# A minibinder for a helix-turn-helix regulator

An arginine stands out as the lone positive charge in a largely hydrophobic site on the target, a helix-turn-helix transcriptional regulator from Cyanophyceae. The sequence used here may be just one domain of that protein.

Target sequence: MVEIAKVINISPTYFASLFKRATGISPHQYVIKQRVERAKMLLSKTDLAIANIALELGFSSQSHLTQQFKRFTGMTPKQVRPSS

Starting minibinder, 93 residues long: SEEQIEKLFEKAEKAENPEEIAFILFAIVLLIYLPKILKYGKTRKELKKVRKAAKKKMKKAYRKIVELINKIESGKMSKEEAIKEFRKFLKSQ

A model of the two together, with the target as the first chain:
């Protein structure tokens, strides 16, 4: 994001402000949202442990993934995974 | 400039994750429309009309970005197809 703002000769702060005004969320929140979408995909399509999904996608911990996942989807990773 | 826009499209084609593609496409939109929103030197009436039109086109463009990124993430569209579609969208505006 910082590199991209530099390419178009505006400050990263101004870029982030315009992005948030246009999309409703900051660039940082958008990255986290995209990581949550990837986690949803892995939860439904694989048997990877939730802790491993968190590390693979760049969350600092399983707890961090769980917090952000619930924030964006309303459910925890355990709740969305099939009961078996 | 057209040169900067093409350089940014090349960056988008090399980007591996959807959020980076989204940021690059948004930067392209800003290059095209932000100067029109900030422009001076026209009559007050013409300036308002140009700014309003540019804001409308920016809004449509970011909605298109969101649509295309969602398709990439759901597997409905490849990255390459999405970037080509966005180029076509911009030319039609």
């Amino acid at each position: 994001m910082v590199e991209i703002a530099k390419v178009i000769n505006i400050s990263p702060t101004y870029f982030a402000s315009l992005f948030k005004r246009a999309t409703g969320i900051s660039p940082h929140q958008y990255v986290i949202k995209q990581r949550v979408e990837r986690a949803k995909m892995l939860l439904s399509k694989t048997d990877l442990a939730i802790a491993n999904i968190a590390l693979e996608l760049g969350f600092s911990s399983q707890s961090h993934l769980t917090q952000q996942f619930k924030r964006f989807t309303g459910m925890t990773p355990k709740q969305v995974r099939p009961s078996s | 400039s057209e040169e900067q826009i093409e350089k940014l499209f090349e960056k988008a084609e090399k980007a591996e994750n959807p959020e980076e593609i989204a940021f690059i496409l948004f930067a392209i939109v800003l290059l095209i429309y932000l100067p029109k929103i900030l422009k001076y030197g026209k009559t007050r009436k013409e300036l308002k009309k140009v700014r309003k039109a540019a804001k409308k086109k920016m809004k449509k463009a970011y909605r298109k970005i969101v649509e295309l990124i969602n398709k990439i993430e759901s597997g409905k569209m490849s990255k390459e197809e999405a970037i080509k579609e966005f180029r076509k969208f911009l030319k039609s505006q």

All structures and outcomes here are computed predictions, not laboratory measurements. Each mutant is made from and compared with the baseline, the best design so far. Mutations always refer to the binder.

## The rim of the interface

Do E19W, E20L and Y62M together leave binding better or worse? Worse, by prediction, so the starting design stays. Binder E19, on helix 2, lies against target Y30, V31 and Q34 and forms a salt bridge with target R38, whereas tryptophan meets target H28 and V31. The new leucine reaches target E3 and I4, and position 62 trades target A22 for F19, T23 and Y30. The binder also shifts, so the lost charge pair is only one possible cause.

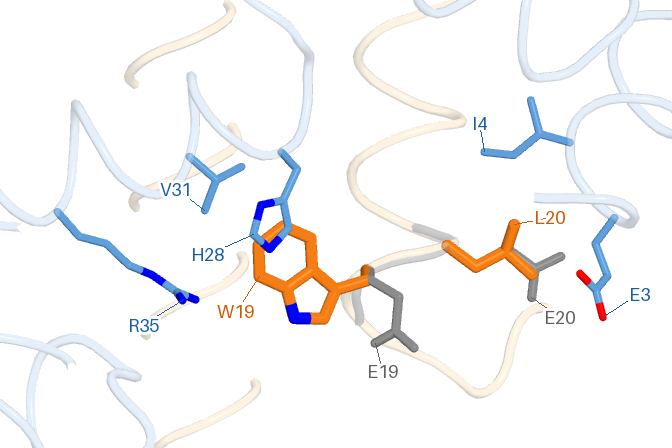
E19W and E20L, with the old binder laid onto the new pose, showing old side chains in gray, new ones in orange and target E3, I4, H28, V31 and R35 in blue. Each close-up shows one of several predicted models, with close polar atoms joined by dashes; the text goes by what most predictions agree on, which may be fewer bonds.

Is the Q4E mutant a stronger or a weaker binder? It is predicted to be far weaker, and is dropped. Binder Q4, on helix 1, hydrogen-bonds to the backbone of target V7, while the mutant cannot be placed reliably on the target. Glutamate cannot donate a hydrogen bond as glutamine does, and its charge may be unwelcome near backbone oxygens.

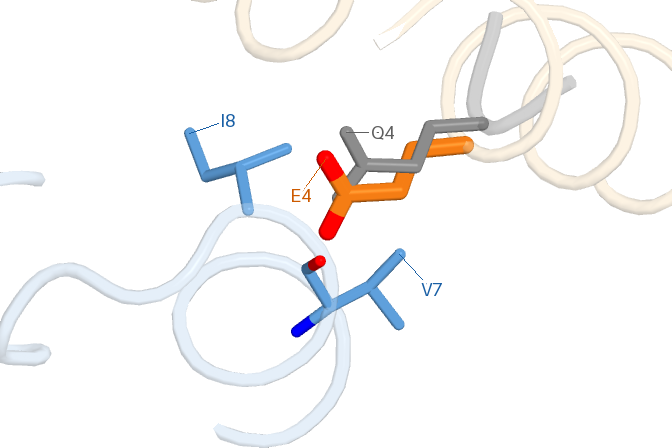
Q4E laid onto the earlier pose, beside target V7 and I8.

What do Q4R, K11M and Y62V do to binding? They improve predicted binding, and all three enter the baseline. Binder R4 rests against target V7 in place of the hydrogen bond, M11 grazes target I4 and V7 where lysine had no lasting contact, and V62 keeps the contact with target A22. Binder K7 also gains target V7, and F23 exchanges target M1 for F15. Better cover of the nonpolar V7 may help, though no single mutation can be credited.

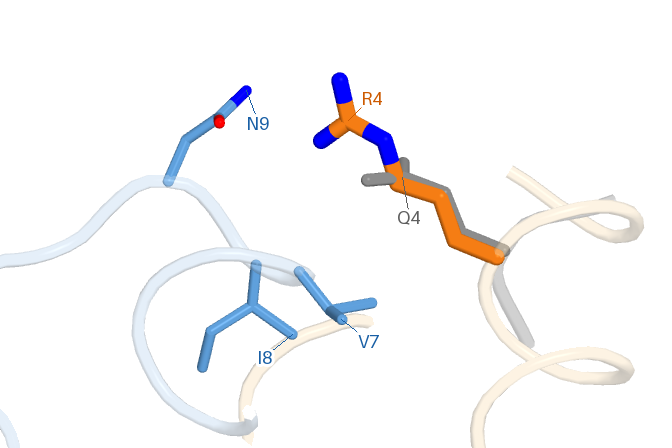
Q4R beside target V7, I8 and N9.

## The central helix

Does the E19K mutant hold the target more tightly than the baseline, or less? Much less tightly in the model, and the baseline stands. The glutamate pairs with target R38, while the mutant has no dependable bound position. Lysine brings a like charge to that arginine, so repulsion is a likely reason.

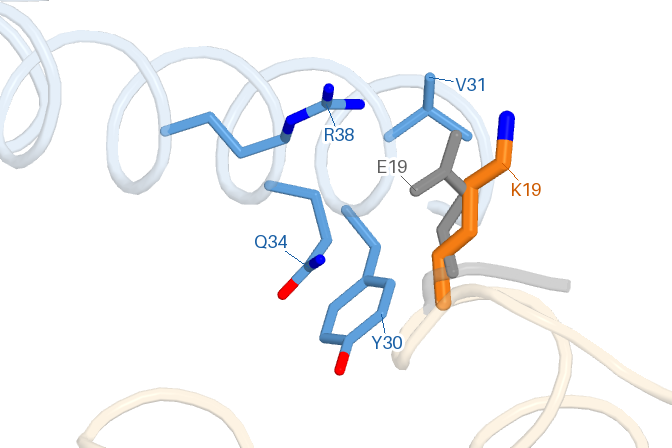
E19K with target Y30, V31, Q34 and R38.

Does F23T give a stronger binder or a weaker one? A much weaker one is predicted, so phenylalanine stays. Binder F23 nestles among target F15, F19, P27, Y30 and V31, and with threonine no convincing complex emerges. A small, polar side chain probably leaves this hydrophobic pocket unfilled.

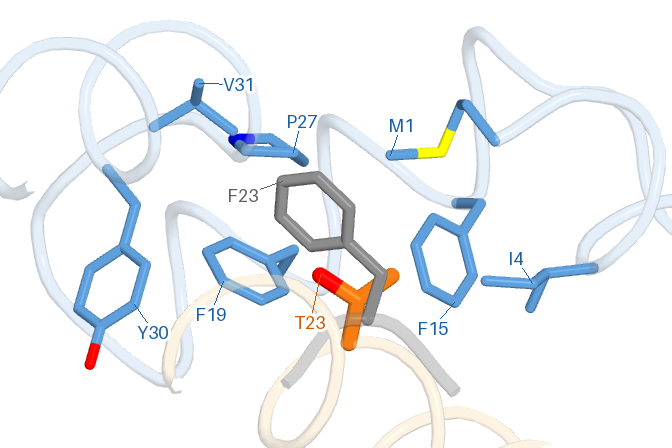
F23T among target F15, F19, P27, Y30 and V31.

How do E19K, F26K and A27T affect binding? They severely impair predicted binding and are discarded. Binder F26 normally lies against target F15, L18, F19 and A22, and A27 against target I8, but this mutant's placement is uncertain. Lysine seems ill suited to that oily patch, yet E19K is very damaging alone, so the other two cannot be judged.

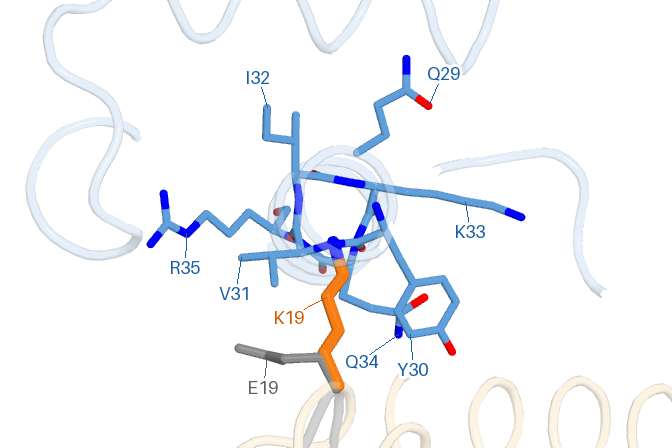
E19K laid onto the earlier pose, near target Y30, V31, Q34 and R35.

## The flanks and the supporting helices

Is binding better or worse with P18A? Neither, as predicted binding is about equal, and proline stays. Both residues only brush target R38 from helix 2, which suggests little is at stake here.

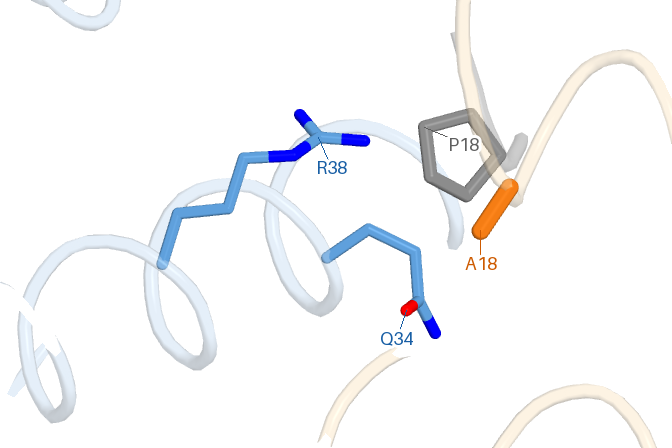
P18A near target Q34 and R38.

Stronger or weaker: which describes the G75L mutant? Neither, since it is expected to bind equivalently, and it is not kept. The binder's loop glycine has no lasting contact, while leucine reaches target M41. This nonpolar contact may be too peripheral to matter.

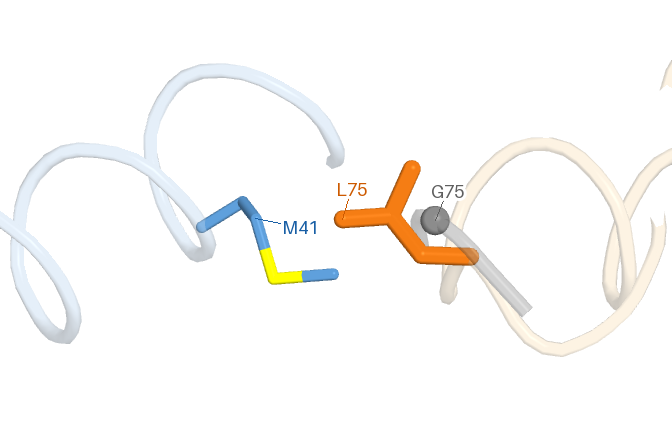
G75L beside target M41.

What about L34R with E73T? The pair improves computed binding and joins the baseline. Binder L34 rests on target L18, whereas arginine only skims target Y14 and L18. On helix 3, position 73 gives up a salt bridge with target R38 to hydrogen-bond with target Q34 and lie against E37. Removing a negative charge near target E37 could help, but neither mutation is tested alone.

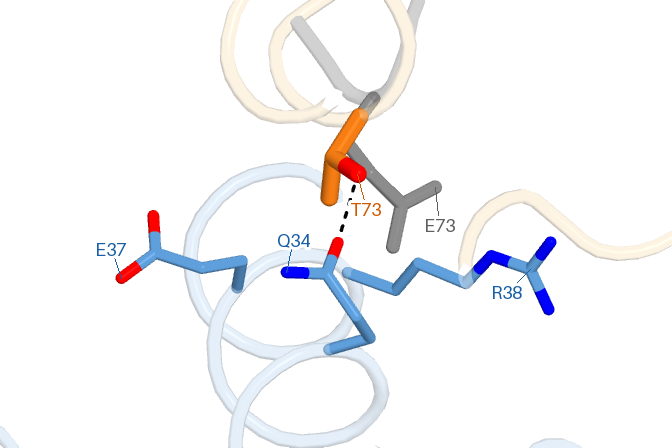
E73T with target Q34, E37 and R38.

Do K7V, E19F and V62H leave binding better or worse? Far worse, by prediction, and none is kept. Binder position 7 still touches target V7, but phenylalanine at 19 exchanges target Y30 for R35, and histidine at 62 loses target A22. Binder T73 loses its partners too, and F23 parts from target F15. The bulkier residues may disturb how helices 2 and 3 sit.

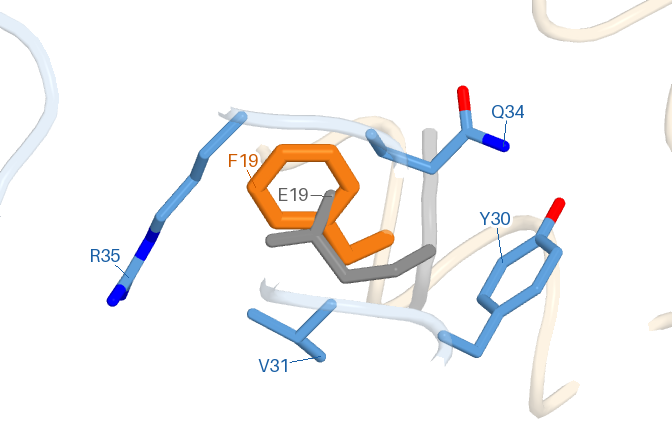
E19F with target Y30, V31, Q34 and R35.

Is the L47G mutant stronger or weaker? It is modelled as a stronger binder and becomes the baseline. Neither leucine nor glycine at this helix 3 position makes lasting contact with the target. Binder R34 now settles against target L18, but the contacts do not really explain the gain.

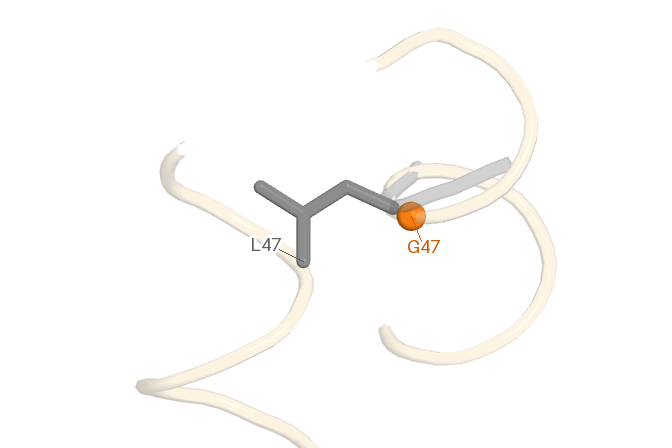
L47G, with no target residue close enough to be drawn.

## The hydrophobic face and its borders

What do R4N, M11V and F23M do to binding? They impair predicted binding and are left behind. Binder R4 hydrogen-bonds to the backbone of target V7 in this baseline, while asparagine hardly reaches it. Valine loses the contacts of binder M11 with target E3 and I4. Methionine at 23 keeps target F15, F19 and P27 and gains M1, but loses Y30 and V31, suggesting a less completely filled pocket.

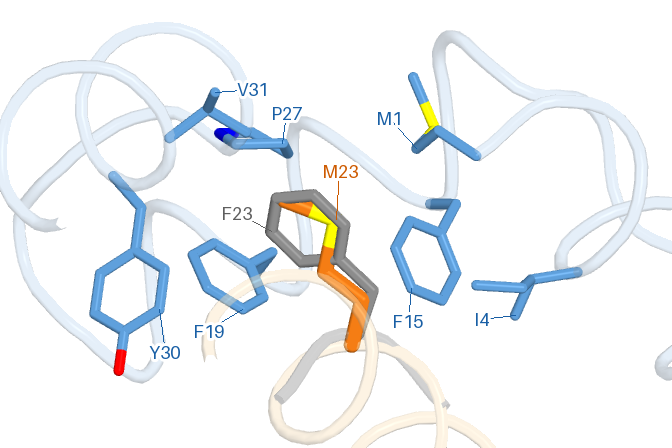
F23M among target M1, F15, F19, P27, Y30 and V31.

Is binding better or worse with A27R and R34K? Much worse in the model, so the baseline holds. Binder A27 sits against target I8, and R34 lies on target L18 and hydrogen-bonds to Y14. The mutant has no reliable placement. Arginine may be too large and charged for the alanine's space, though R34K could contribute.

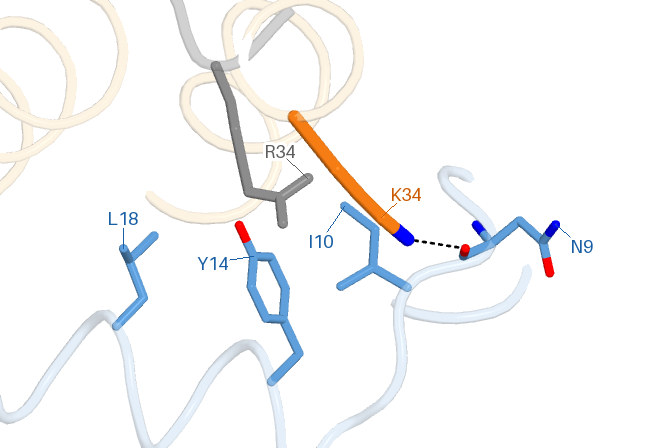
R34K near target N9, I10, Y14 and L18.

Do E19R and F23I make a stronger or a weaker binder? A far weaker one is predicted, and both are rejected. The model finds no trustworthy complex. Arginine plausibly repels target R38, the glutamate's partner, and isoleucine may fail to span the pocket from target F15 to Y30.

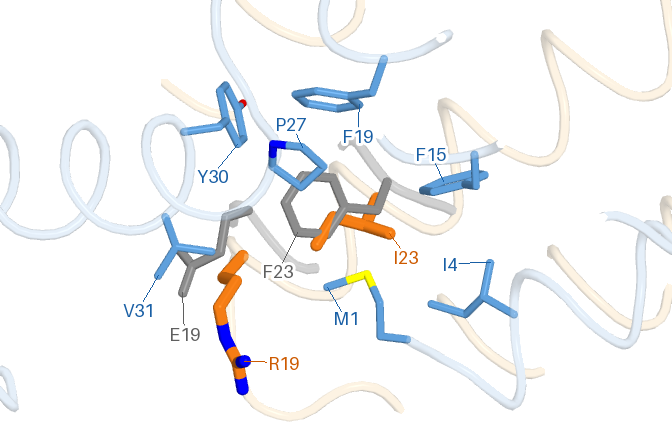
F23I and E19R with target F15, F19, P27, Y30 and V31.

How do N17Q, L31I and T73N affect binding? They have essentially no predicted effect and are not adopted. Binder loop position 17 goes from grazing target R38 to hydrogen-bonding with it. Isoleucine keeps the contact with target I8, and asparagine keeps those with target Q34 and E37. These conservative swaps seem to preserve the local chemistry, and the added bond brings no evident net gain.

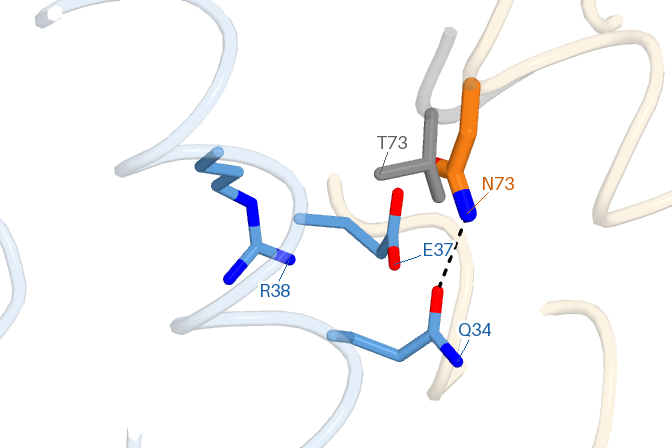
T73N with target Q34, E37 and R38.

Do M11S and F26M leave binding better or worse? Worse, as computed, so neither carries forward. Serine loses target E3 and I4, while methionine at 26 holds target F15 and L18 but loses F19 and A22. Binder R4, K7 and L8 also stop nestling against target V7. These losses appear to outweigh new contacts with target M1 and I10.

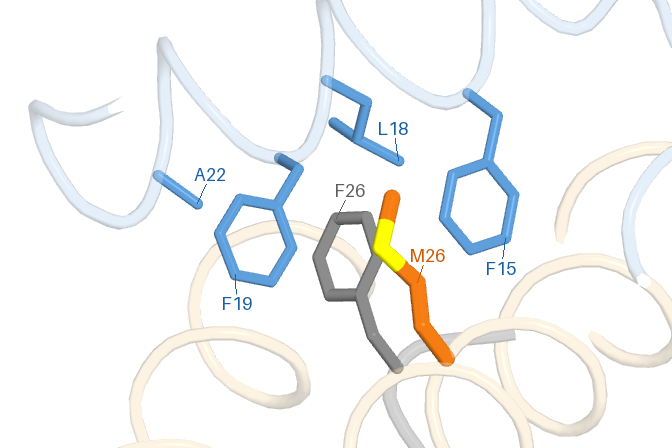
F26M with target F15, L18, F19 and A22.

Is the F26Y mutant stronger or weaker? Neither, as modelled binding is about the same, and phenylalanine stays. Tyrosine keeps target F15, L18, F19 and A22 and adds a hydrogen bond to the backbone of L18. That bond may only repay the cost of taking the hydroxyl out of water.

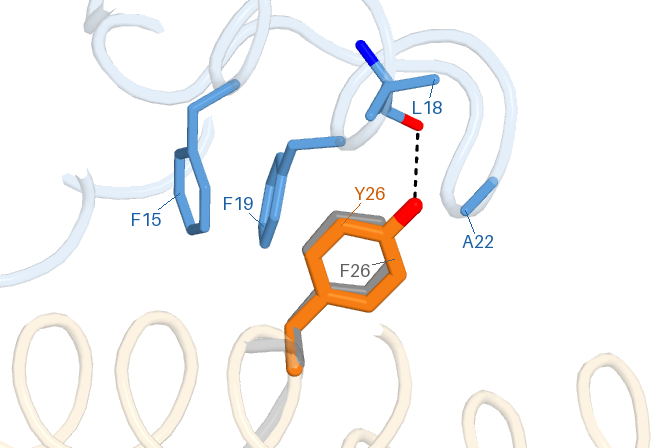
F26Y with target F15, L18, F19 and A22.

What about K7R, F26L and L31K? They greatly impair predicted binding and are dropped. Binder position 7 lets go of target V7, position 26 loses target L18 and A22, and position 31 leaves target I8. Binder T73 also loses its hydrogen bond to target Q34. A smaller residue at 26 and a charge at 31 probably cover the hydrophobic face poorly.

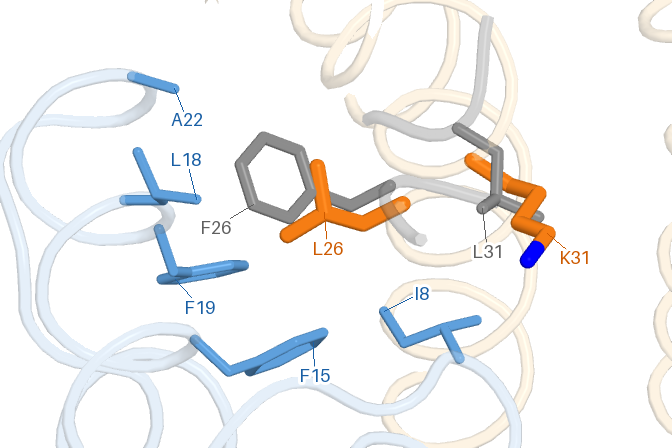
F26L and L31K with target I8, F15, L18, F19 and A22.

Is binding better or worse with R4M and R34N? Neither, since predicted binding looks about equal, and the baseline stays. Methionine loses the backbone hydrogen bond but lies against target V7 and I8. Asparagine loses target Y14 and only brushes L18. Added nonpolar contact may offset the lost bonds.

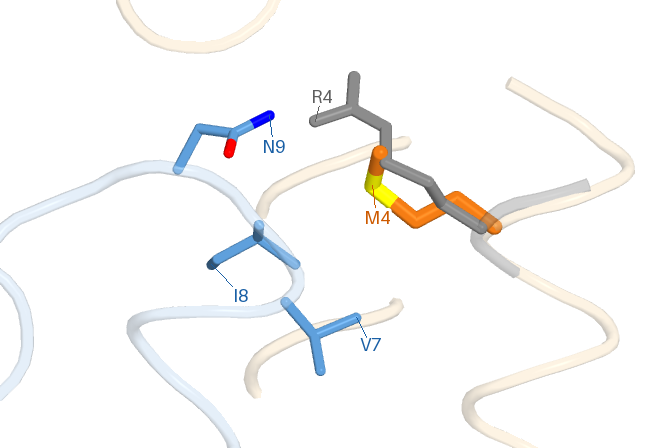
R4M beside target V7, I8 and N9.

## The whole interface

Which design is best overall? It carries Q4R, K11M, L34R, L47G, Y62V and E73T. It is predicted to bind far better than the start, and its interface is modelled with confidence.

Final sequence: SEERIEKLFEMAEKAENPEEIAFILFAIVLLIYRPKILKYGKTRKEGKKVRKAAKKKMKKAVRKIVELINKITSGKMSKEEAIKEFRKFLKSQ

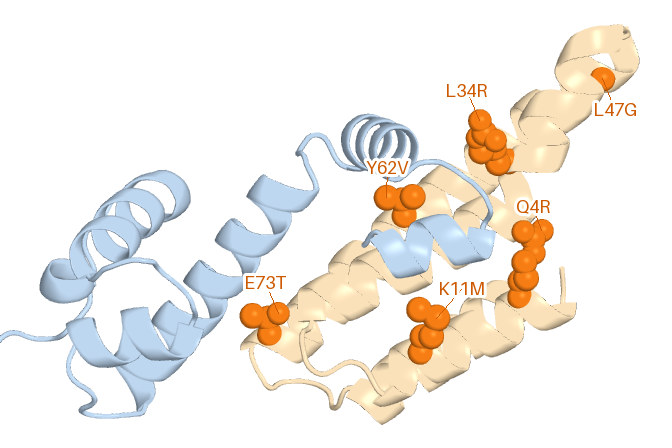
The final complex, with the target in pale blue, the binder in pale orange and side chains that differ from the start as orange spheres.

What does this target want from a binder? The predictions favor a hydrophobic central helix with an acidic residue near one end. Binder E19 pairs with target R38, F23 fills the pocket between target F15 and Y30, and phenylalanine or tyrosine at 26 covers target F15, L18, F19 and A22. A small A27 and aliphatic residues at 30 and 31 complete the face around target I8.

At the edges, the favored designs have a long side chain at 4, arginine or methionine, over target V7, and methionine at 11 near target I4. They place valine at 62 against target A22, and threonine or asparagine at 73 to hydrogen-bond with target Q34. These preferences come from combined mutations and are less certain. Glycine at 47 is favored for unclear reasons.

The predictions argue most directly against lysine at 19, threonine at 23 and glutamate at 4. Combined mutants also suggest avoiding arginine or aromatic residues at 19, loss of the ring at 23 or 26, and positive charges at 26, 27 or 31.